Side-chain changes in a minibinder against a Pseudomonas DUF3892 protein

The surface this binder covers on its target, a DUF3892 domain-containing protein from Pseudomonas, is made of strands, a connecting loop and part of a nearby helix. The binder has 88 residues and meets that surface with its third and fourth helices.

Target sequence: MDTYIVSTARKDHSGKIVEFRWVKVDGHMQAIGASEVVSFDDVCDALARGDEVFARDKLGGNGGRVFLGVNSSGETIIELEANVSELEQIGDLPRF

Starting binder sequence: SLLERLDRELFALLDELEGSGASLEEVKERIERVVEKYARIPTEDELVKRIPPALRRALDRSGSVEEAVDKGRKIMKRFVELHELLSQ

Predicted starting complex, target first:
């Protein structure tokens, strides 16, 4: 089991998240190595493996746990734990 | 399993509702009844917990019986697929 923090997201022309910037972290939430750009599917694969993924809030703190979900059209999406920070949904991550 | 029972019951209902002549309101009510039944059953499976809210949102956004049935099938199928992935 590995743990990652996502900090920013890139969206395509339709507004769909296609990439994240994330970093692997240790048990104290300290970065192990450099951040990297990964695909939406890479994050989904990590979650499917049982890895933990958290979002970073605007202040650099805990923005909440990230989960796999399904939207109203039956597509796999990534969801954010509610009521942890001012970051209300995963799509509110800063863009890159 | 709870997921298998929900899957079977929902697909059976959706198949019955397709072509039945029922109004959109009747269709939504009957699907909502299944959603509520399964939402009340405690589970530690985090993915299964998310199925009822996802179905409810799709029902709220559906403007026709065809749309409600199609969305219900797609959503349930995807959750079953994700559950299989998480079980490996």
């Amino acid at each position: 089991m590995d743990t990652y923090i996502v900090s920013t997201a890139r969206k395509d022309h339709s507004g769909k998240i296609v990439e994240f910037r994330w970093v692997k972290v240790d048990g104290h939430m300290q970065a192990i190595g450099a951040s990297e750009v990964v695909s939406f599917d890479d994050v989904c694969d990590a979650l499917a493996r049982g890895d933990e993924v958290f979002a970073r809030d605007k202040l650099g703190g805990n923005g909440g746990r990230v989960f796999l979900g399904v939207n109203s059209s039956g597509e796999t999406i990534i969801e954010l734990e509610a009521n942890v920070s001012e970051l209300e949904q995963i799509g509110d991550l800063p863009r890159f | 399993s709870l997921l298998e029972r929900l899957d079977r019951e929902l697909f059976a209902l959706l198949d019955e509702l397709e072509g039945s002549g029922a109004s959109l309101e009747e269709v939504k009510e009957r699907i909502e009844r299944v959603v509520e039944k399964y939402a009340r059953i405690p589970t530690e499976d985090e993915l299964v917990k998310r199925i009822p809210p996802a179905l409810r949102r799709a029902l709220d956004r559906s403007g026709s019986v065809e749309e409600a049935v199609d969305k219900g099938r797609k959503i349930m199928k995807r959750f079953v697929e994700l559950h299989e992935l998480l079980s490996q």

At the start, binder helix 3 touches target F67 and S72, while helix 4 lies across target V70, S72, G74 and T76 and reaches target A48. Every structure here is a model, and every effect on binding is calculated from the interface rather than measured. Each step changes the current lead, the best design up to that point. Target residues are always marked as such; all others belong to the binder.

1. In helix 4, L82 rests against target T76 and L85 grazes target A48. What does L82Q+L85F do? Prediction: The modelled interface deteriorates sharply, and the variant has no reliable placement on the target. Glutamine may be too polar to replace leucine beside the threonine's methyl group, or phenylalanine may be too bulky. The two effects cannot be separated here.

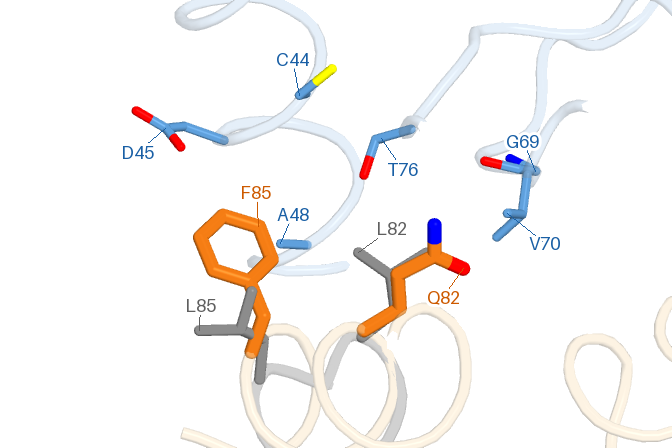
L82Q+L85F is overlaid on the earlier pose near target A48 and T76, with old side chains gray, new ones orange and target residues blue. These views use one predicted model apiece and draw its polar contacts as dashes; some don't hold up in repeat predictions, and the text doesn't count them.

2. A54, in helix 3, makes only glancing contact with target V70. How does A54F fare? Prediction: It is a much poorer predicted binder, with no dependable bound arrangement. Although phenylalanine and valine are both hydrophobic, the likely problem is space: a gap that holds a methyl group need not hold a ring.

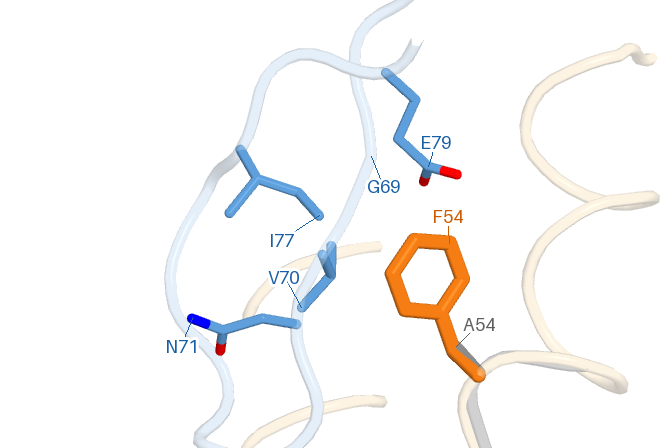
A54F is overlaid on the earlier pose beside target G69, V70 and E79.

3. On helix 3, R50 lies against target F67 and A58 against target S72. What follows from R50W+A58N? Prediction: Predicted affinity decreases greatly, and the binder's position becomes uncertain. Rigid tryptophan may not fit where flexible arginine does, and asparagine may crowd the target loop. Either could account for the loss.

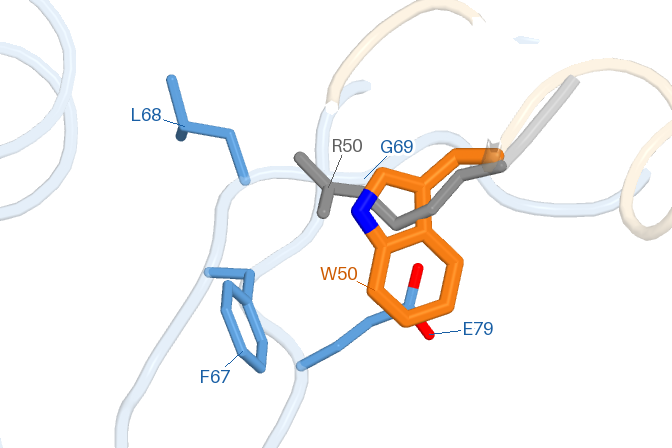
R50W is overlaid on the earlier pose near target F67 and L68.

4. In helix 4, K74 brushes target S73 and G74, and L82 meets target T76. What is the effect of K74T+L82N? Prediction: Predicted binding is strongly reduced, leaving no trustworthy contacts to inspect. Asparagine shortens the nonpolar surface offered to target T76, which may matter, but threonine is also less suited to a helix than lysine.

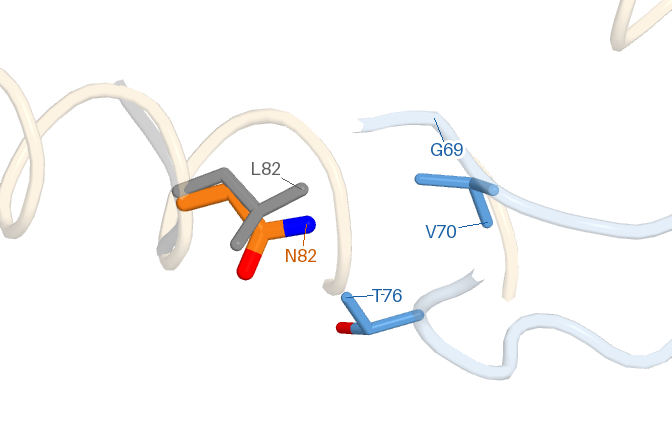
L82N is overlaid on the earlier pose beside target V70 and T76.

5. R50Y replaces only the arginine that leans on target F67, a strand residue. How does it compare with the current lead? Prediction: The variant is a far poorer predicted binder and finds no convincing pose. Together with step 3, this suggests that large rings fit badly at position 50, even with an aromatic neighbor on the target.

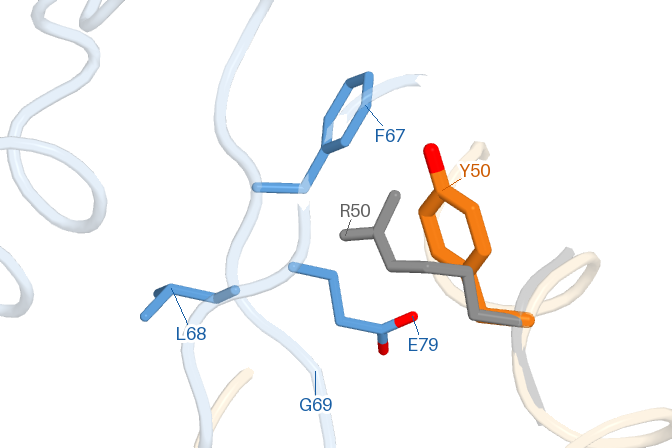
R50Y is overlaid on the earlier pose near target F67, L68 and E79.

6. D70 in helix 4 has no consistent target contact, whereas L82 touches target T76. What happens with D70E+L82E? Prediction: Predicted affinity decreases steeply, and no pose can be trusted. D70E is conservative, so suspicion falls on L82E, although it is not tested alone. Partly burying a carboxylate is costly when no partner compensates for the water it loses.

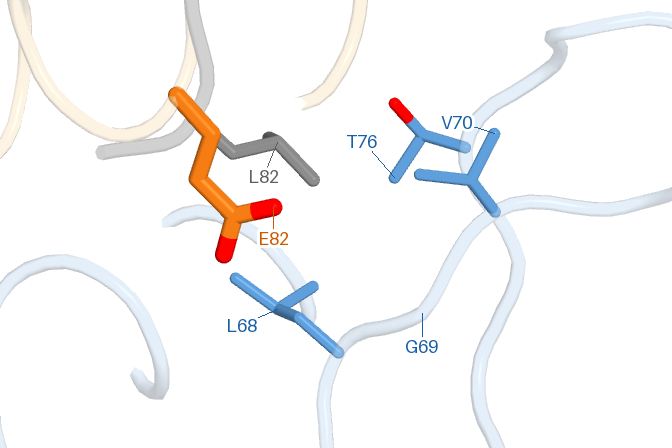
L82E is overlaid on the earlier pose next to target V70 and T76.

7. F79 and L82, about a turn apart in helix 4, cover target V70 and T76 respectively. What does F79V+L82Q bring? Prediction: The modelled interface deteriorates severely, with the binding geometry unresolved. Both changes plausibly strip hydrophobic cover from the target strands. Every polar replacement of L82 so far accompanies a large loss, though always alongside another change.

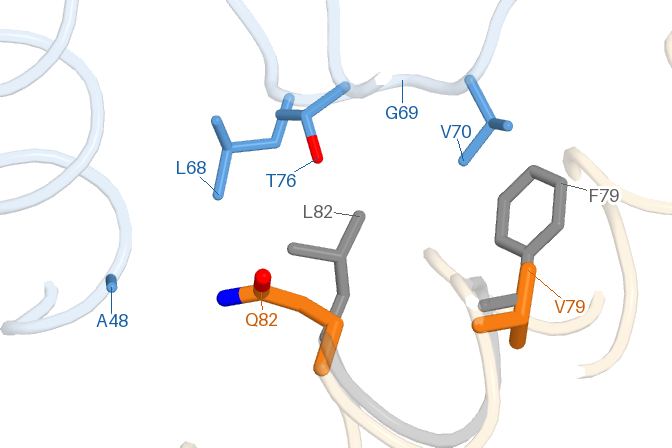
F79V+L82Q is overlaid on the earlier pose near target L68, V70 and T76.

8. R78 in helix 4 lies over target V70 and G74 and hydrogen-bonds to target T76, while K74 skims target S73 and G74. How does K74Y+R78N perform? Prediction: Predicted binding is greatly reduced, without a reliable pose, and the starting design remains the current lead. Asparagine is probably too short to provide both arginine's packing and its hydrogen bond. The tyrosine may contribute as well.

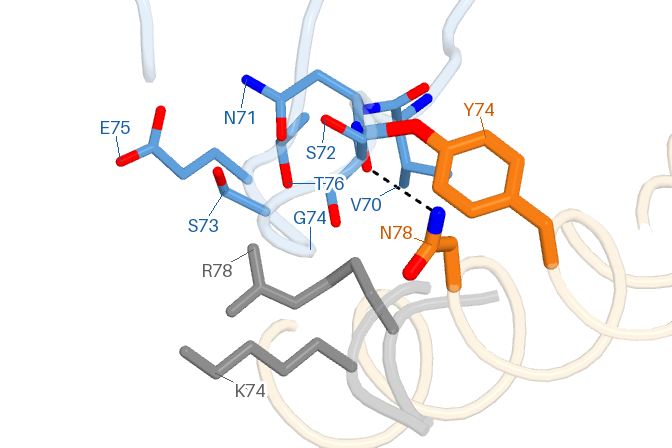
K74Y+R78N is shown along the target segment from V70 to T76.

9. I75, in helix 4, sits against target V70 and S72. What comes of I75V, which removes a single carbon? Prediction: Predicted affinity increases, and this variant becomes the current lead. V75 keeps the contact with target S72 but loses the one with target V70. The contacts alone do not explain the gain.

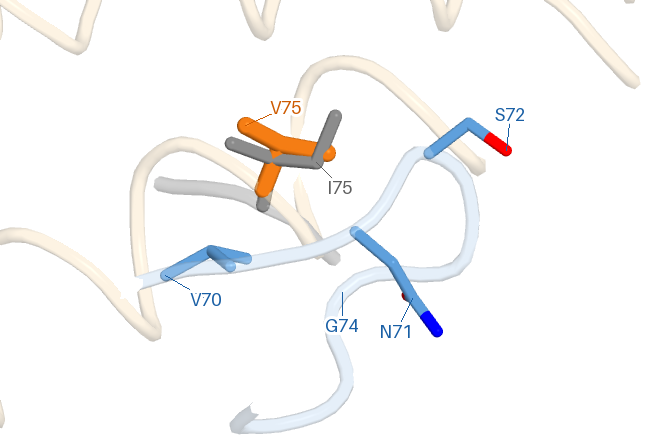
I75V is shown with target V70, N71 and S72.

10. R50 contacts target F67, and K71 in helix 4 lightly touches target S72 and S73. What is the result of R50E+K71R? Prediction: The modelled interface improves greatly, and both changes are carried forward. The binder shifts, with E50 only grazing target F67 and R71 settling against target S72. E46 now meets target R49 and G50, and L47 meets target A48. Meanwhile A58 and V75 leave target S72, and R78 leaves target G74. The gain may come from seating helix 3 against the target helix, but neither change can be credited alone.

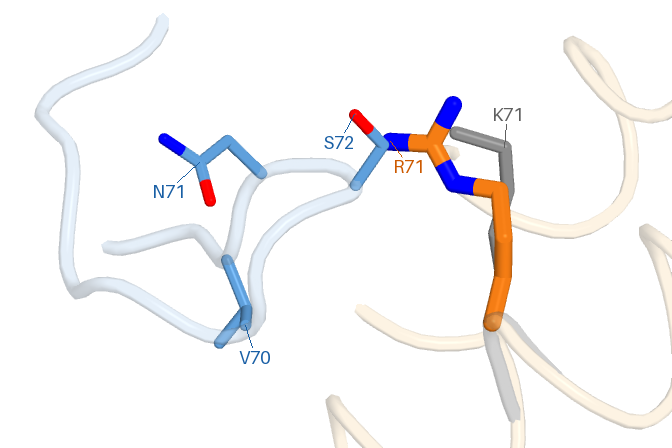
K71R is shown near target V70 and S72, with the old binder overlaid on the new pose.

11. In helix 3 of the current lead, E46 rests on target R49 and G50, and R61 forms a salt bridge with target E79. What does E46L+R61G do? Prediction: Predicted affinity decreases sharply, and the binder cannot be placed with confidence. Glycine cannot form the salt bridge and tends to destabilize helices, making it a likely cause. An effect of E46L is not excluded.

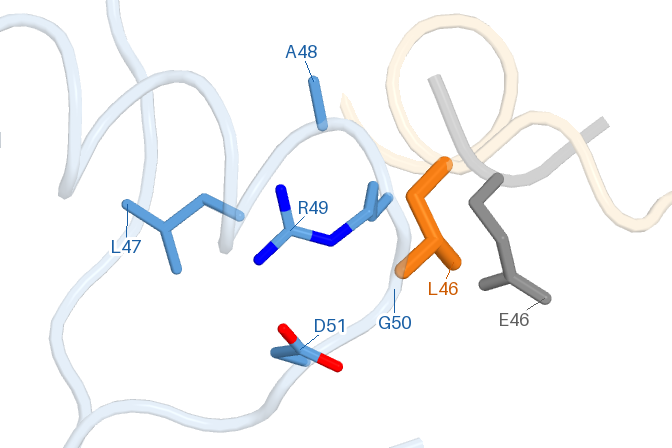
E46L is shown beside target A48, R49 and G50.

12. R61D reverses the charge of the residue paired with target E79. How does the design respond? Prediction: Predicted binding is much reduced. The pose moves, and D61 touches and hydrogen-bonds to target S72, whose backbone also bonds to R71. E50 gains contact with target F67 but comes close to the like-charged target E79, while E46 and L47 lose their hold on target A48, R49 and G50. The new hydrogen bonds apparently cannot make up for the lost salt bridge and packing.

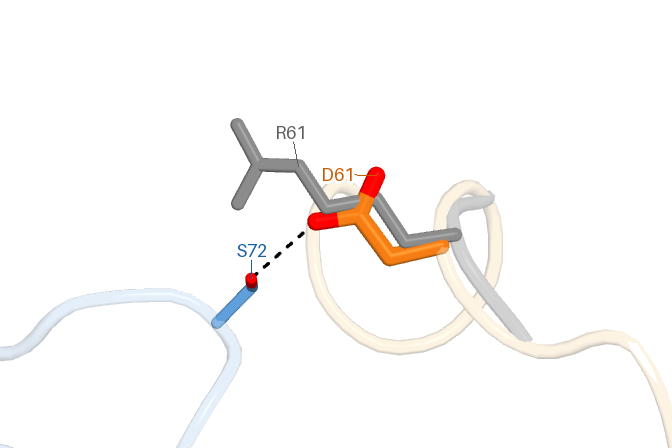
R61D is shown with target S72, with the old binder overlaid on the new pose.

13. In the current lead, V75 touches target V70, and L86, near the end of helix 4, just reaches target D45 and A48. What is the effect of V75Y+L86M? Prediction: This is a better predicted binder, and it becomes the current lead. Y75 spreads over target G69 and V70 and hydrogen-bonds to target E79, while M86 rests on target A48. K74 moves from target S73 to target S72, which R71 releases, and R57 loses its packing against target E79. Tyrosine seems to suit a spot with both nonpolar surface and a carboxylate, although methionine may share in the gain.

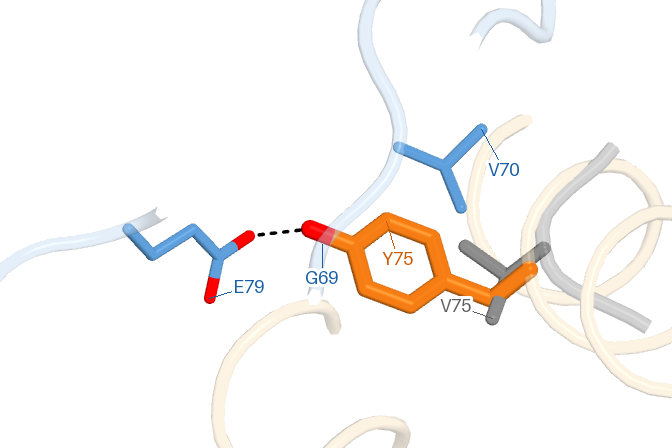
V75Y is shown with target G69, V70 and E79.

14. Y75 covers target G69 and V70 and bonds to target E79. What happens with Y75I? Prediction: The modelled interface deteriorates greatly. I75 retains only the contact with target V70. Elsewhere F79 picks up target V70, and R71 replaces K74 against target S72. Because M86 is still present, this step isolates the value of tyrosine in the current lead, which probably lies in its broad ring and hydroxyl group.

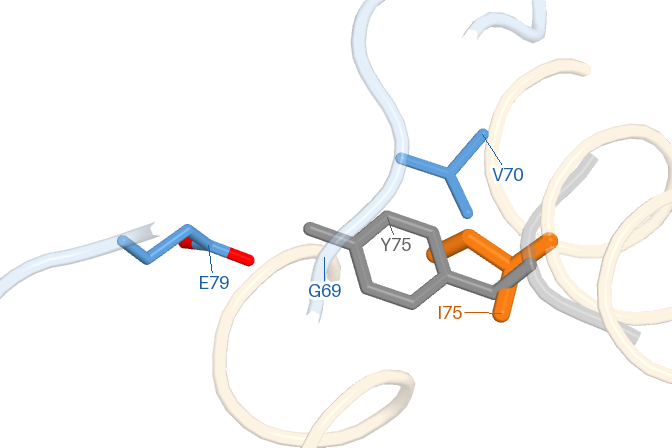
Y75I is shown beside target G69, V70 and E79.

15. F79 in the current lead lies against target L68, on a strand. How does F79G fare? Prediction: Predicted affinity decreases drastically, and no credible pose emerges. Glycine removes the hydrophobic side chain and makes the backbone more flexible, so both lost packing and a less stable helix 4 are plausible causes.

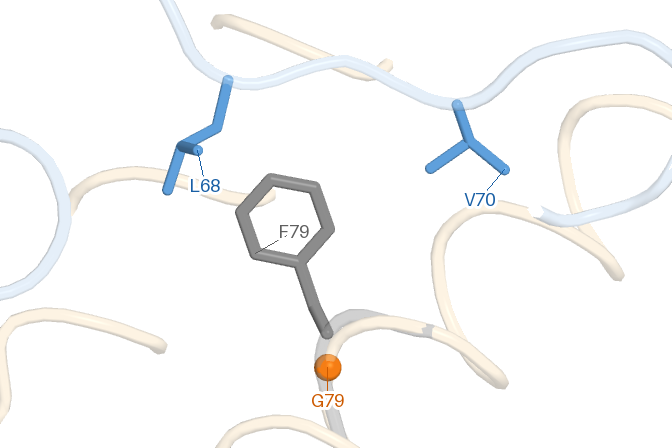
F79G is overlaid on the earlier pose near target L68 and V70.

16. R61 still pairs with target E79, which now also accepts a hydrogen bond from Y75. What does R61D do in this setting? Prediction: The variant is again a far poorer predicted binder, this time without a well-defined pose. Tyrosine evidently does not compensate. As in step 12, the likely cost is replacing a long, positive partner of target E79 with a short, negative side chain.

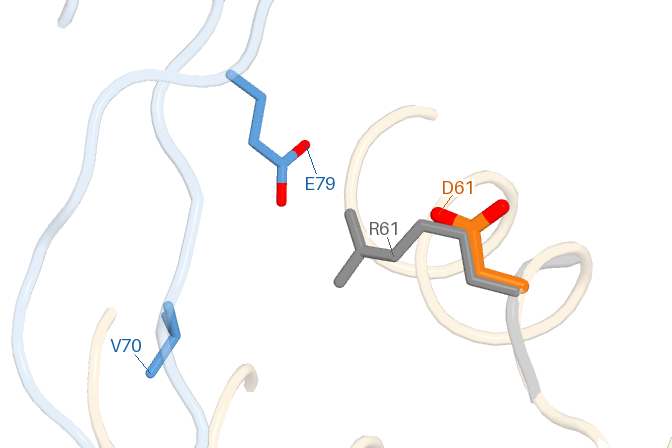
R61D is overlaid on the earlier pose near target V70 and E79.

17. Y75H puts a different aromatic ring at the position that touches target G69, V70 and E79. What is the outcome? Prediction: Predicted binding is heavily reduced. H75 contacts target V70 but loses both target G69 and the hydrogen bond to target E79. Histidine can donate hydrogen bonds, but it probably lacks the reach needed here. Aromatic character alone does not seem sufficient.

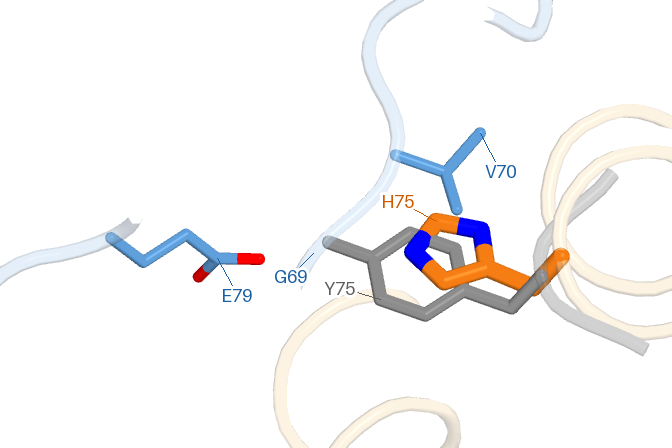
Y75H is shown next to target G69, V70 and E79.

18. G19 lies in a binder loop with no persistent target contact, and E46 rests on target R49 and G50. What follows from G19K+E46K? Prediction: Predicted binding is essentially unchanged, so the current lead is kept. K19 makes no lasting contact either, and K46 touches the same residues as E46. Tolerance of a charge reversal beside target R49 suggests that this contact depends on packing more than on electrostatic attraction.

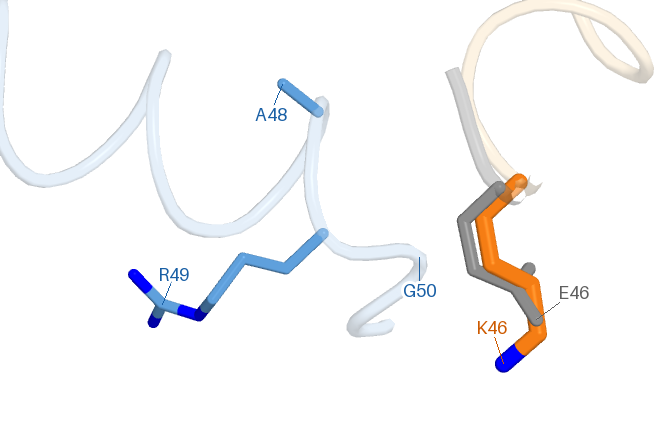
E46K is shown with target A48, R49 and G50.

19. R57, in helix 3, lies on target F67, hydrogen-bonds to the backbone of target L68 and forms a salt bridge with target E79. How does R57N compare? Prediction: Predicted affinity decreases by a wide margin. N57 still touches target F67 but bonds instead to the backbone of target L80 and A82. R61 trades its salt bridge for a bond to the backbone of target L80, and K74 leaves target G74. E50 gains a salt bridge with target R65, and P53 meets target F67. Losing both salt bridges to target E79 probably outweighs these additions.

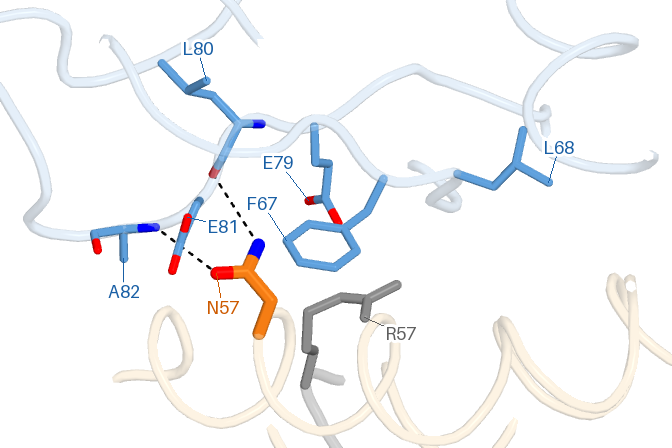
R57N is shown with target F67, L68, E79, L80 and A82.

The best design overall is the lead from step 13. It differs from the start by R50E+K71R+I75Y+L86M and is a far better predicted binder, with a confidently modelled interface.

Final binder sequence: SLLERLDRELFALLDELEGSGASLEEVKERIERVVEKYARIPTEDELVKEIPPALRRALDRSGSVEEAVDRGRKYMKRFVELHELMSQ

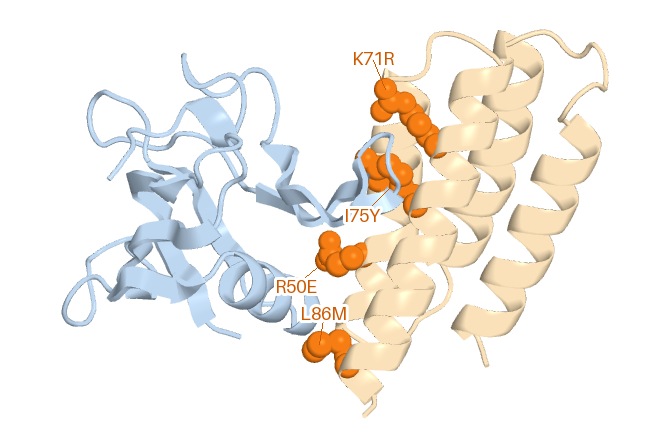
The whole final complex shows the target in pale blue and the binder in pale orange, with side chains that differ from the start as orange spheres.

The predictions favor a binder that surrounds target E79 with complementary partners while covering the neighboring strand surface. On helix 3, that means long, positive side chains, with arginine at both 57 and 61. On helix 4, it means tyrosine at 75, whose ring covers target G69 and V70 while its hydroxyl reaches target E79, and a large hydrophobic residue such as F79 against target L68.

Around this center, R78 spans target V70 and T76, K74 holds the target loop at S72, and L47 and M86 offer nonpolar surface to target A48, though their separate contributions are not isolated. Position 46 appears to accept a long side chain of either charge. E50 and R71 are favored as a pair, probably for the pose they bring about.

The predictions argue against short or acidic replacements for the arginines facing target E79, against isoleucine or histidine in place of Y75, and against glycine at 79. In the starting pose they also disfavor bulky rings at 50 and 54 and, less certainly, polar residues at 82.